Designing a helical minibinder against a DUF866 domain-containing protein

The site on this DUF866 domain-containing protein from Leishmaniinae posed a mixed chemical problem. Its strands and loops placed two tyrosines among several carboxylates and an arginine, so a binder had to cover aromatic surface while accommodating the charges around it. All structures were computed, and the effect of each change was inferred from a model's assessment of the interface, with nothing measured.

Target sequence: MPVFHAVMSVEESEGVERIVPVKNRAWGLRFECASCNEKSAGMMYVNQTEQHERDGGMHNFVSKCKLCKADITADVLSVPAGTGYYSAVEENPANVIAAFEVRGGRPVELEIDNQWMIVTAGGGLFEDVDLSQEWYDYDERSRATVSVAGVSVDFEKSKKK

Starting binder sequence: NEDAAAVEFLKKQLERLKRMPPSRKKRFKPFLLRLVRRFLEEASPEVQEEILKLYAEIEEVID

Co-folded model of the target and the binder:
Amino acid sequence: MPVFHAVMSVEESEGVERIVPVKNRAWGLRFECASCNEKSAGMMYVNQTEQHERDGGMHNFVSKCKLCKADITADVLSVPAGTGYYSAVEENPANVIAAFEVRGGRPVELEIDNQWMIVTAGGGLFEDVDLSQEWYDYDERSRATVSVAGVSVDFEKSKKK
Amino acid sequence: NEDAAAVEFLKKQLERLKRMPPSRKKRFKPFLLRLVRRFLEEASPEVQEEILKLYAEIEEVID
């Protein structure tokens, strides 16, 4: 089963405990075709609440490579236990924020957008935070500034358990 | 008291802003001005003039 983990890195943060994907968010992904290595021109949106038919199966996302017409399918999977977020405070965190089954291709990029929730070190919460640029805010619980900068996501192919 | 703590916090943020590199000032300064306006809305009359003075000082920080 071709499973890929999205792993988040953050260059710099202040006052942040966790960065969590918004529940049921759409995932903007760029795919590389397994047959011809062509990358999609833009983002393709994979949403776990959608069902699309391809060859008698149901998938969250279906498409064809624009060059060679090979099928690409993607499905949102549950993340490993104890993951599903970026941690600024844990020792040696996995930082796996999402998992996908992708057939006929592999994900090479995740669109960094405004579909993030931030849990502050002071117990505060910010919803729908745009992390495509540096973000600054004020946590009223701790009466301190909070920030996140330099968010990136890389994909790792899951090892068998 | 709470008003004195809020004023000291804002003074600290102004000093941070002055020391930031230009690219960071560009993003932090507008945020800080919005934050000061929020503090002003909740401020007691005794400190409003001091907070307004801090607002003006922040505006004058060169980008």

The starting design used its first two helices. Binder F28 and F31 lay against target Y136, while F9, F31, L35 and F39 surrounded target Y138. Binder R16, R24 and R38 formed salt bridges with target E14, E12 and E140, respectively, and R27 hydrogen-bonded to target Q133. Each new design changed the incumbent, the best binder so far, and was compared with it.

According to the prediction, E2D with L35N made the binder much worse at holding the target, and it was set aside. In helix 1, E2 had only grazed target R143; in helix 2, L35 had rested on target Y138. The model could not place the variant reliably. A short, polar asparagine may cover a tyrosine ring poorly, although its effect was not separated from that of the aspartate.

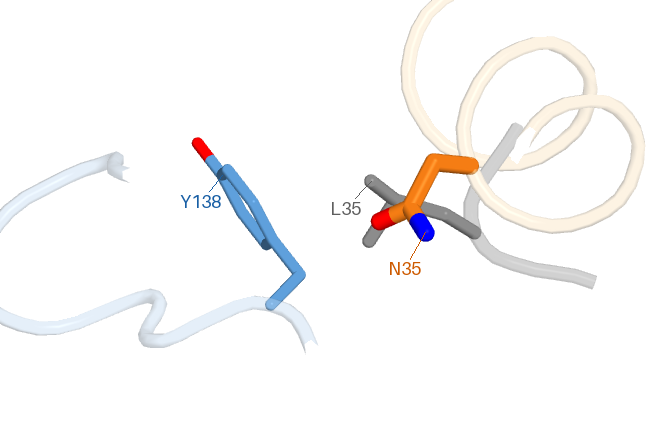
L35N beside target Y138, with the old side chain in gray, the new one in orange and target residues in blue. The close-ups each come from a single predicted structure, whose polar contacts are dashed; the discussion ignores those that don't recur across predictions.

K12G with E60A was predicted to be favorable for binding and became the incumbent. Neither position, in helices 1 and 3 respectively, touched the target consistently before or after, and binder F31 lost its packing on target Y138. The contacts did not explain the gain.

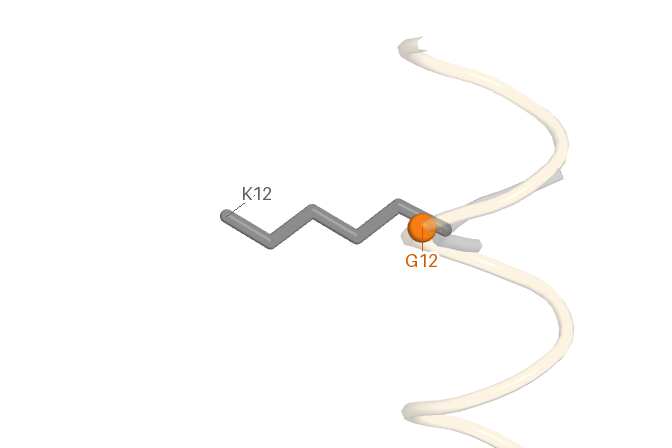
K12G, with no target residue near enough to be drawn.

The R24Y and R27H changes in helix 2 seemed to hurt in the model and were dropped. Y24 replaced the salt bridge to target E12 with a hydrogen bond and leaned on target E134. H27 lay against target Q133, E134 and Y136 but lacked the arginine's hydrogen bond to Q133. Binder E2 also lost a salt bridge to target R143. Removing two positive charges from an acidic neighborhood plausibly cost more than the new packing returned.

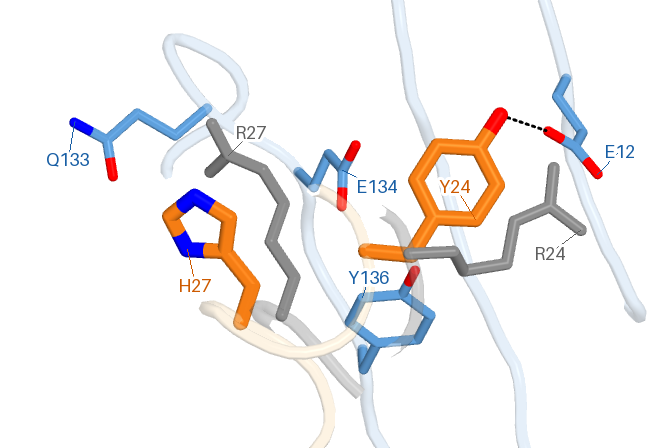
R24Y and R27H with target E12, Q133, E134 and Y136.

Q13E with L35R was annotated as affinity-enhancing in the prediction, and both were carried forward. Position 13, in helix 1, brushed target T145 before and after. R35 kept the leucine's packing on target Y138 and added a salt bridge to target E140. Elsewhere, binder A5 met target R143 and F9 met target T145, while R16 lost its hydrogen bond to T145. Arginine may suit position 35 because its long stem covers the ring while its charged tip reaches a carboxylate, though it was not tested alone.

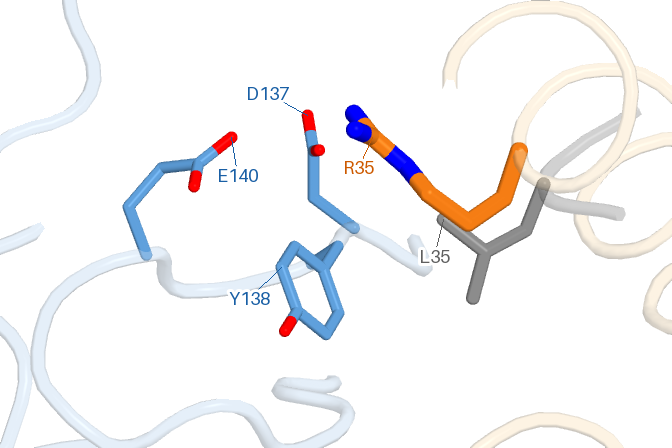
L35R with target D137, Y138 and E140.

By the model's account, E13L with R16D left the binder far less able to hold the target, and the incumbent stood. Binder E13 had scarcely touched target T145, but its helix 1 neighbor R16 had paired with target E14. No dependable pose emerged. Aspartate would confront that glutamate with a like charge, a likely but unisolated cause.

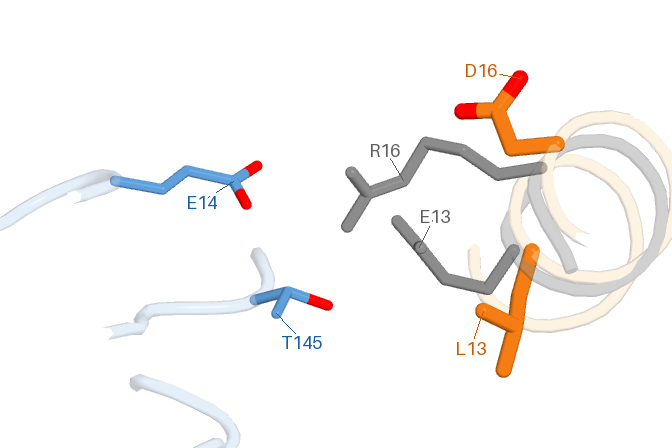
E13L and R16D overlaid on the earlier design's pose, with target E14 and T145.

A5L with R16K was computed to be strongly unfavorable for binding and was not kept. K16 preserved the salt bridge to target E14, whereas L5 only skimmed target R143, on which the alanine had packed. Binder F9 lost contact with target T145, and E13 gained a hydrogen bond to it. These modest shifts hardly accounted for so large a loss, but conserving the charge pair had not been enough.

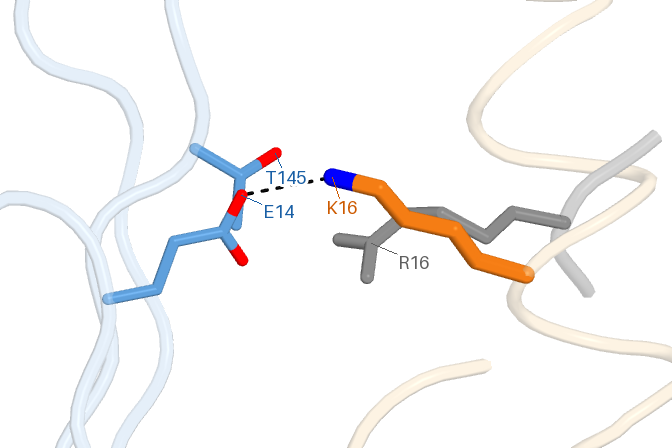
R16K with target E14 and T145.

The R27I and F31S changes appeared to hurt predicted binding badly and were discarded. R27 had hydrogen-bonded to target Q133 and lain along Q133 and E134, while F31 had spanned target Y136, D137 and T145. The variant had no credible placement. Isoleucine cannot donate a side-chain hydrogen bond, and serine offers little of a phenyl ring's surface, so either could have weakened the grip of helix 2.

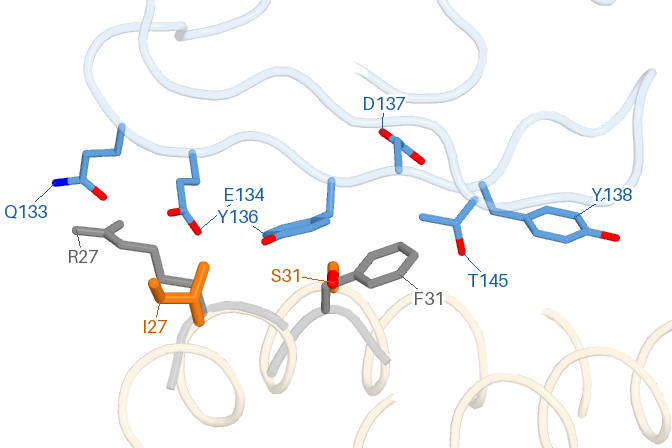
R27I and F31S overlaid on the earlier design's pose, with target Q133, E134, Y136, D137, Y138 and T145.

R24A with F28W was classed as sharply affinity-reducing by the model and went no further. R24 had bridged to target E12 and F28 had packed on target Y136, but the variant's position was uncertain. Alanine removed the charge, and the larger indole may have fitted poorly against the tyrosine.

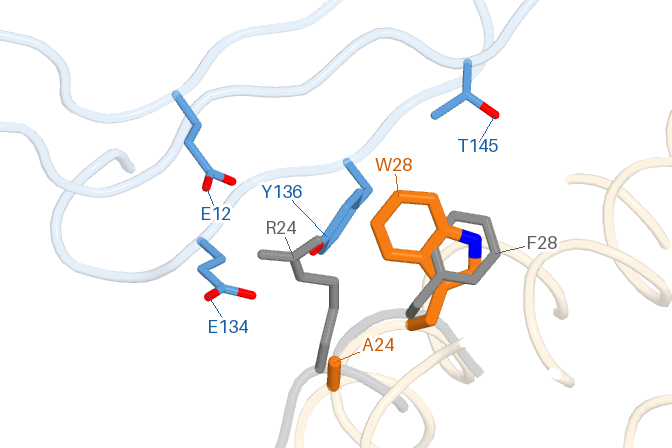
R24A and F28W overlaid on the earlier design's pose, with target E12, E134, Y136 and T145.

According to the prediction, E2V with R24L made the binder much worse at holding the target, so neither was retained. The original residues had formed salt bridges to target R143 and E12, respectively. Hydrocarbon side chains could replace neither, which may explain why the model found no convincing arrangement.

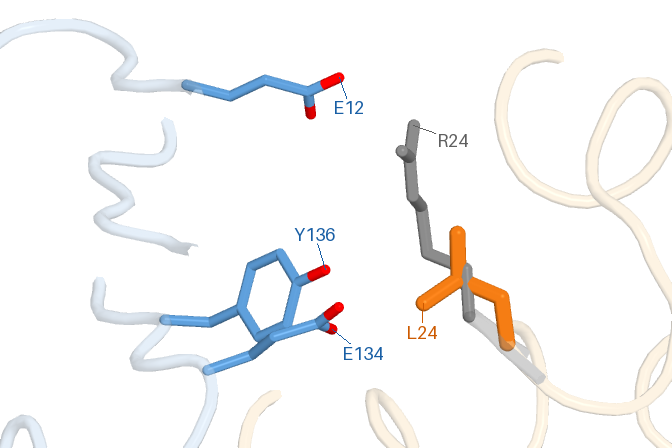
R24L overlaid on the earlier design's pose, with target E12, E134 and Y136.

A5I with A6R, both in helix 1, was expected to be favorable for binding and gave the next incumbent. I5 packed on target R143, as the alanine had. Position 6, previously without a lasting contact, now just reached target E140. Additional nonpolar surface and a positive charge near a carboxylate were both plausible contributors.

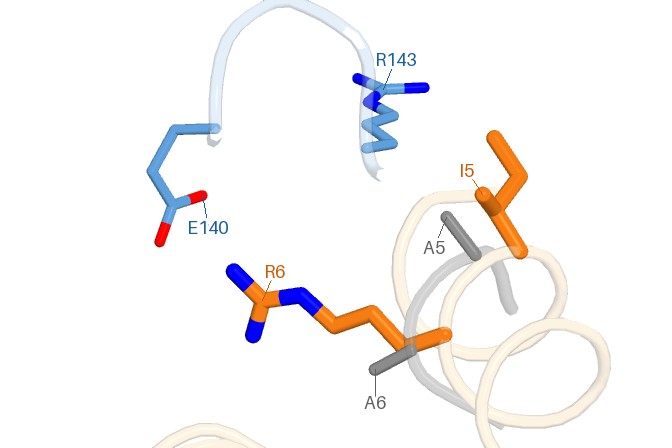
A5I and A6R with target E140 and R143.

The R6A and F31R changes seemed to hurt greatly in the model and were rejected. R6 had made only glancing contact with target E140, whereas F31 had covered target Y136, D137 and T145. The variant could not be positioned with confidence. Since earlier incumbents had tolerated A6, suspicion fell mainly on the lost ring, for which a flexible, charged arginine may be a poor substitute.

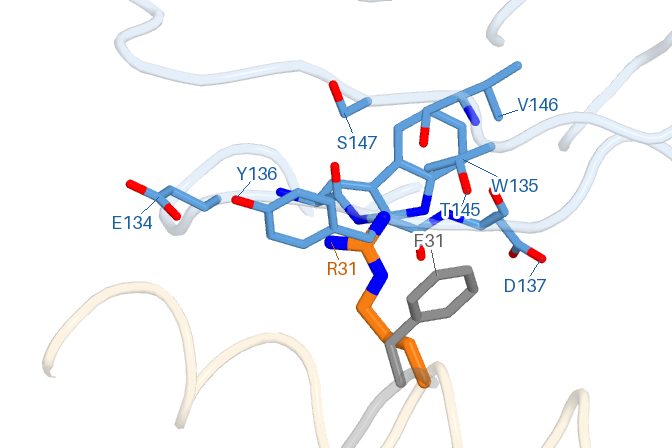
F31R overlaid on the earlier design's pose, with target E134, W135, Y136, D137, T145, V146 and S147.

The computed annotation for E13K with R27K was strongly affinity-reducing, and the incumbent remained. Binder E13 had lightly touched target T145. R27 had packed on target Q133, E134 and Y136 and hydrogen-bonded to the E134 backbone. No reliable pose remained. Lysine keeps the charge but lacks arginine's flat, multiply hydrogen-bonding tip, although the charge reversal at position 13 could also have been responsible.

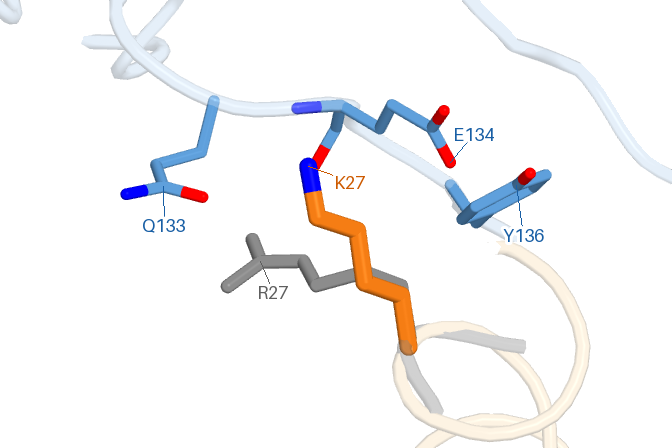
R27K overlaid on the earlier design's pose, with target Q133, E134 and Y136.

In the prediction, E2V with F28L greatly loosened the binder's hold and was left behind. V2 gave up the salt bridge to target R143 and merely grazed target E140, while L28 still packed on target Y136. Binder R24 gained a salt bridge to target E14 and R27 a hydrogen bond to Y136, but R35 lost its pairing with E140. The new contacts apparently did not offset the broken bridges or the smaller side chain at position 28.

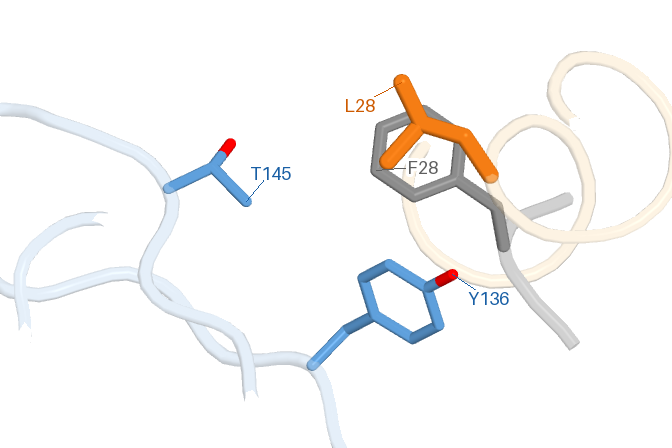
F28L with target Y136 and T145.

R24E with F39W was modelled as highly unfavorable for binding and was not adopted. The binder took a different pose, in which E24 had no steady partner and W39 lay on target L125 and E127 instead of Y138. Repulsion from target E12, the former partner of R24, or the bulk of tryptophan could have displaced it.

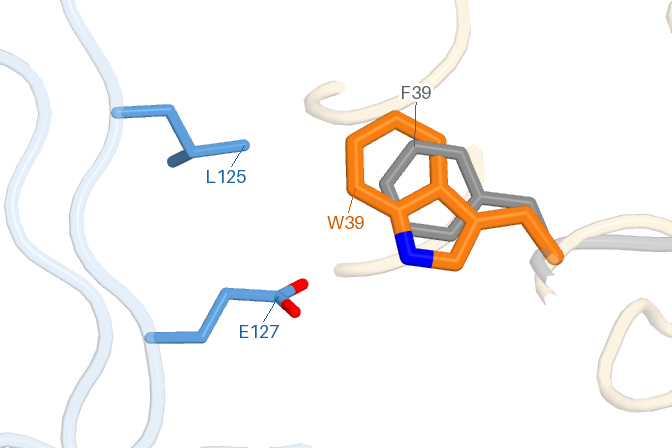
F39W with target L125 and E127, the old binder overlaid on the new pose.

The P30E and E57L changes seemed to help predicted binding and were incorporated into the incumbent. Neither position, in helices 2 and 3 respectively, had a persistent target contact in either design, but binder loop residue M20 now packed on target Y136. Replacing a proline may have subtly adjusted helix 2, though the contacts established no mechanism.

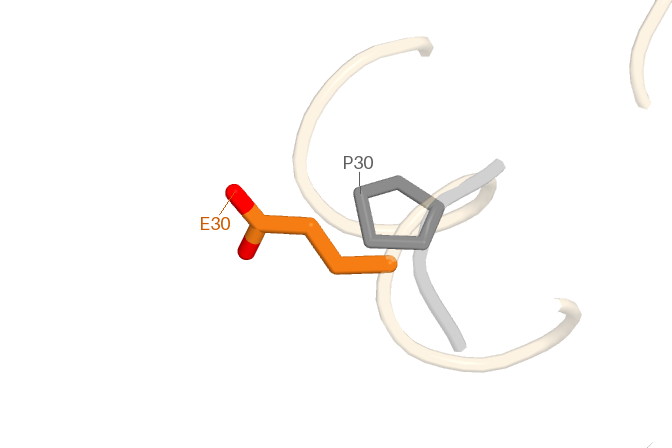
P30E, with no target residue close enough to appear.

R24Y with F28L was predicted to be markedly affinity-reducing and was abandoned. Y24 rested on target E134 in place of the salt bridge to target E12. L28 stayed against target Y136, which gained contact with binder R27 but lost M20. Both changes had appeared in earlier losing pairs, consistent with a preference for arginine and phenylalanine here.

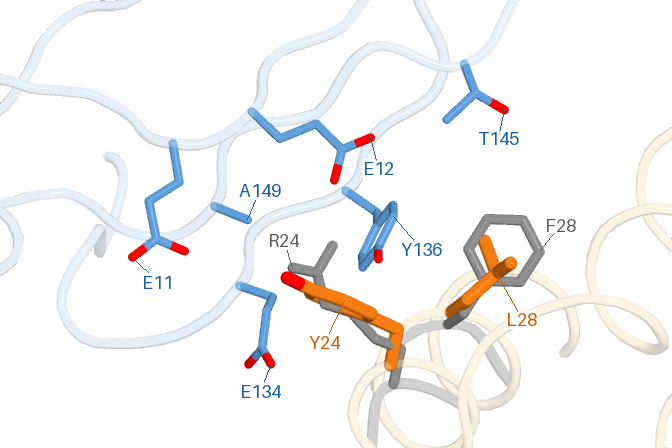
R24Y and F28L with target E11, E12, E134, Y136, T145 and A149.

According to the model, E2Q with F9L made the binder far worse at holding the target, and the incumbent was kept. E2 had paired with target R143, despite lying near the like-charged target E140, and F9 had contacted target Y138, A144 and T145. The variant's pose was unresolved. Glutamine cannot form that salt bridge, and leucine may be too small to span all three residues.

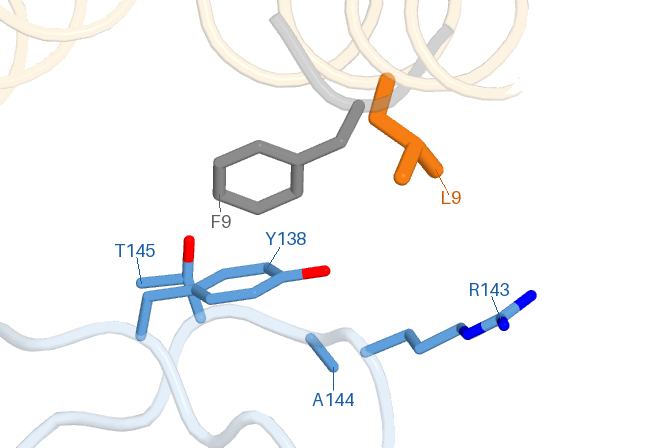
F9L with target Y138, R143, A144 and T145.

E13D with R27E was computed to be very unfavorable for binding and was not taken up. Binder E13 had hydrogen-bonded to target T145, and R27 to target Q133 and the E134 backbone. The model gave no trustworthy placement. Aspartate has a shorter reach, and glutamate at position 27 would remove hydrogen-bond donors while placing negative charge beside target E134.

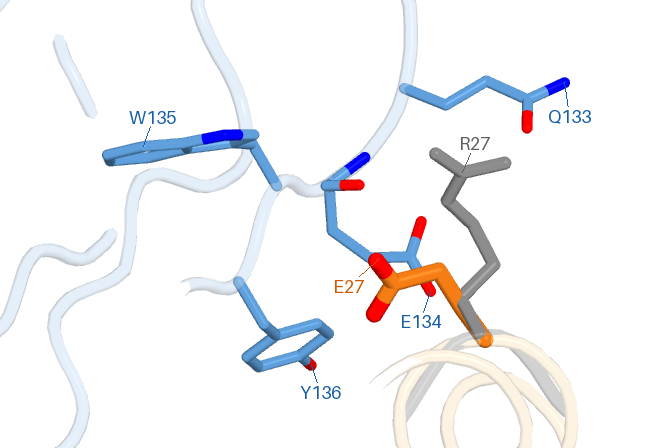
R27E overlaid on the earlier design's pose, with target Q133, E134, W135 and Y136.

The best design overall carried A5I, A6R, K12G, Q13E, P30E, L35R, E57L and E60A. It was predicted to bind far better than the start, with a confidently modelled interface.

Final binder sequence: NEDAIRVEFLKGELERLKRMPPSRKKRFKEFLLRRVRRFLEEASPEVQEEILKLYALIEAVID

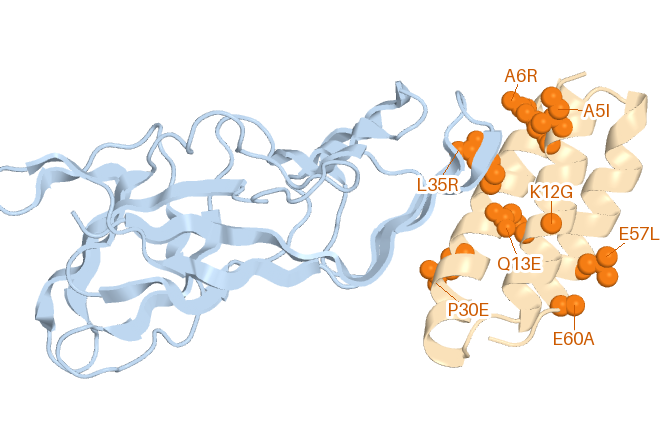
The final complex, with the target in pale blue, the binder in pale orange and side chains that differ from the start as orange spheres.

Because the changes came in pairs, preferences at single positions remained inferences. The predictions favored phenylalanine at binder positions 9, 28, 31 and 39, covering target Y136, Y138 and the neighboring strand residues, with M20 also on Y136. Around this core they favored arginines: R16 for target E14, R24 for target E12, R27 for target Q133 and the E134 backbone, R6 for target E140, and R35 for target Y138, D137 and E140. Binder E2 and I5 met target R143 with opposite charge and nonpolar packing, and binder E13 hydrogen-bonded to target T145. The predictions argued against shrinking or enlarging the phenylalanines, neutralizing or reversing the paired charges, and assuming that lysine could stand in for arginine.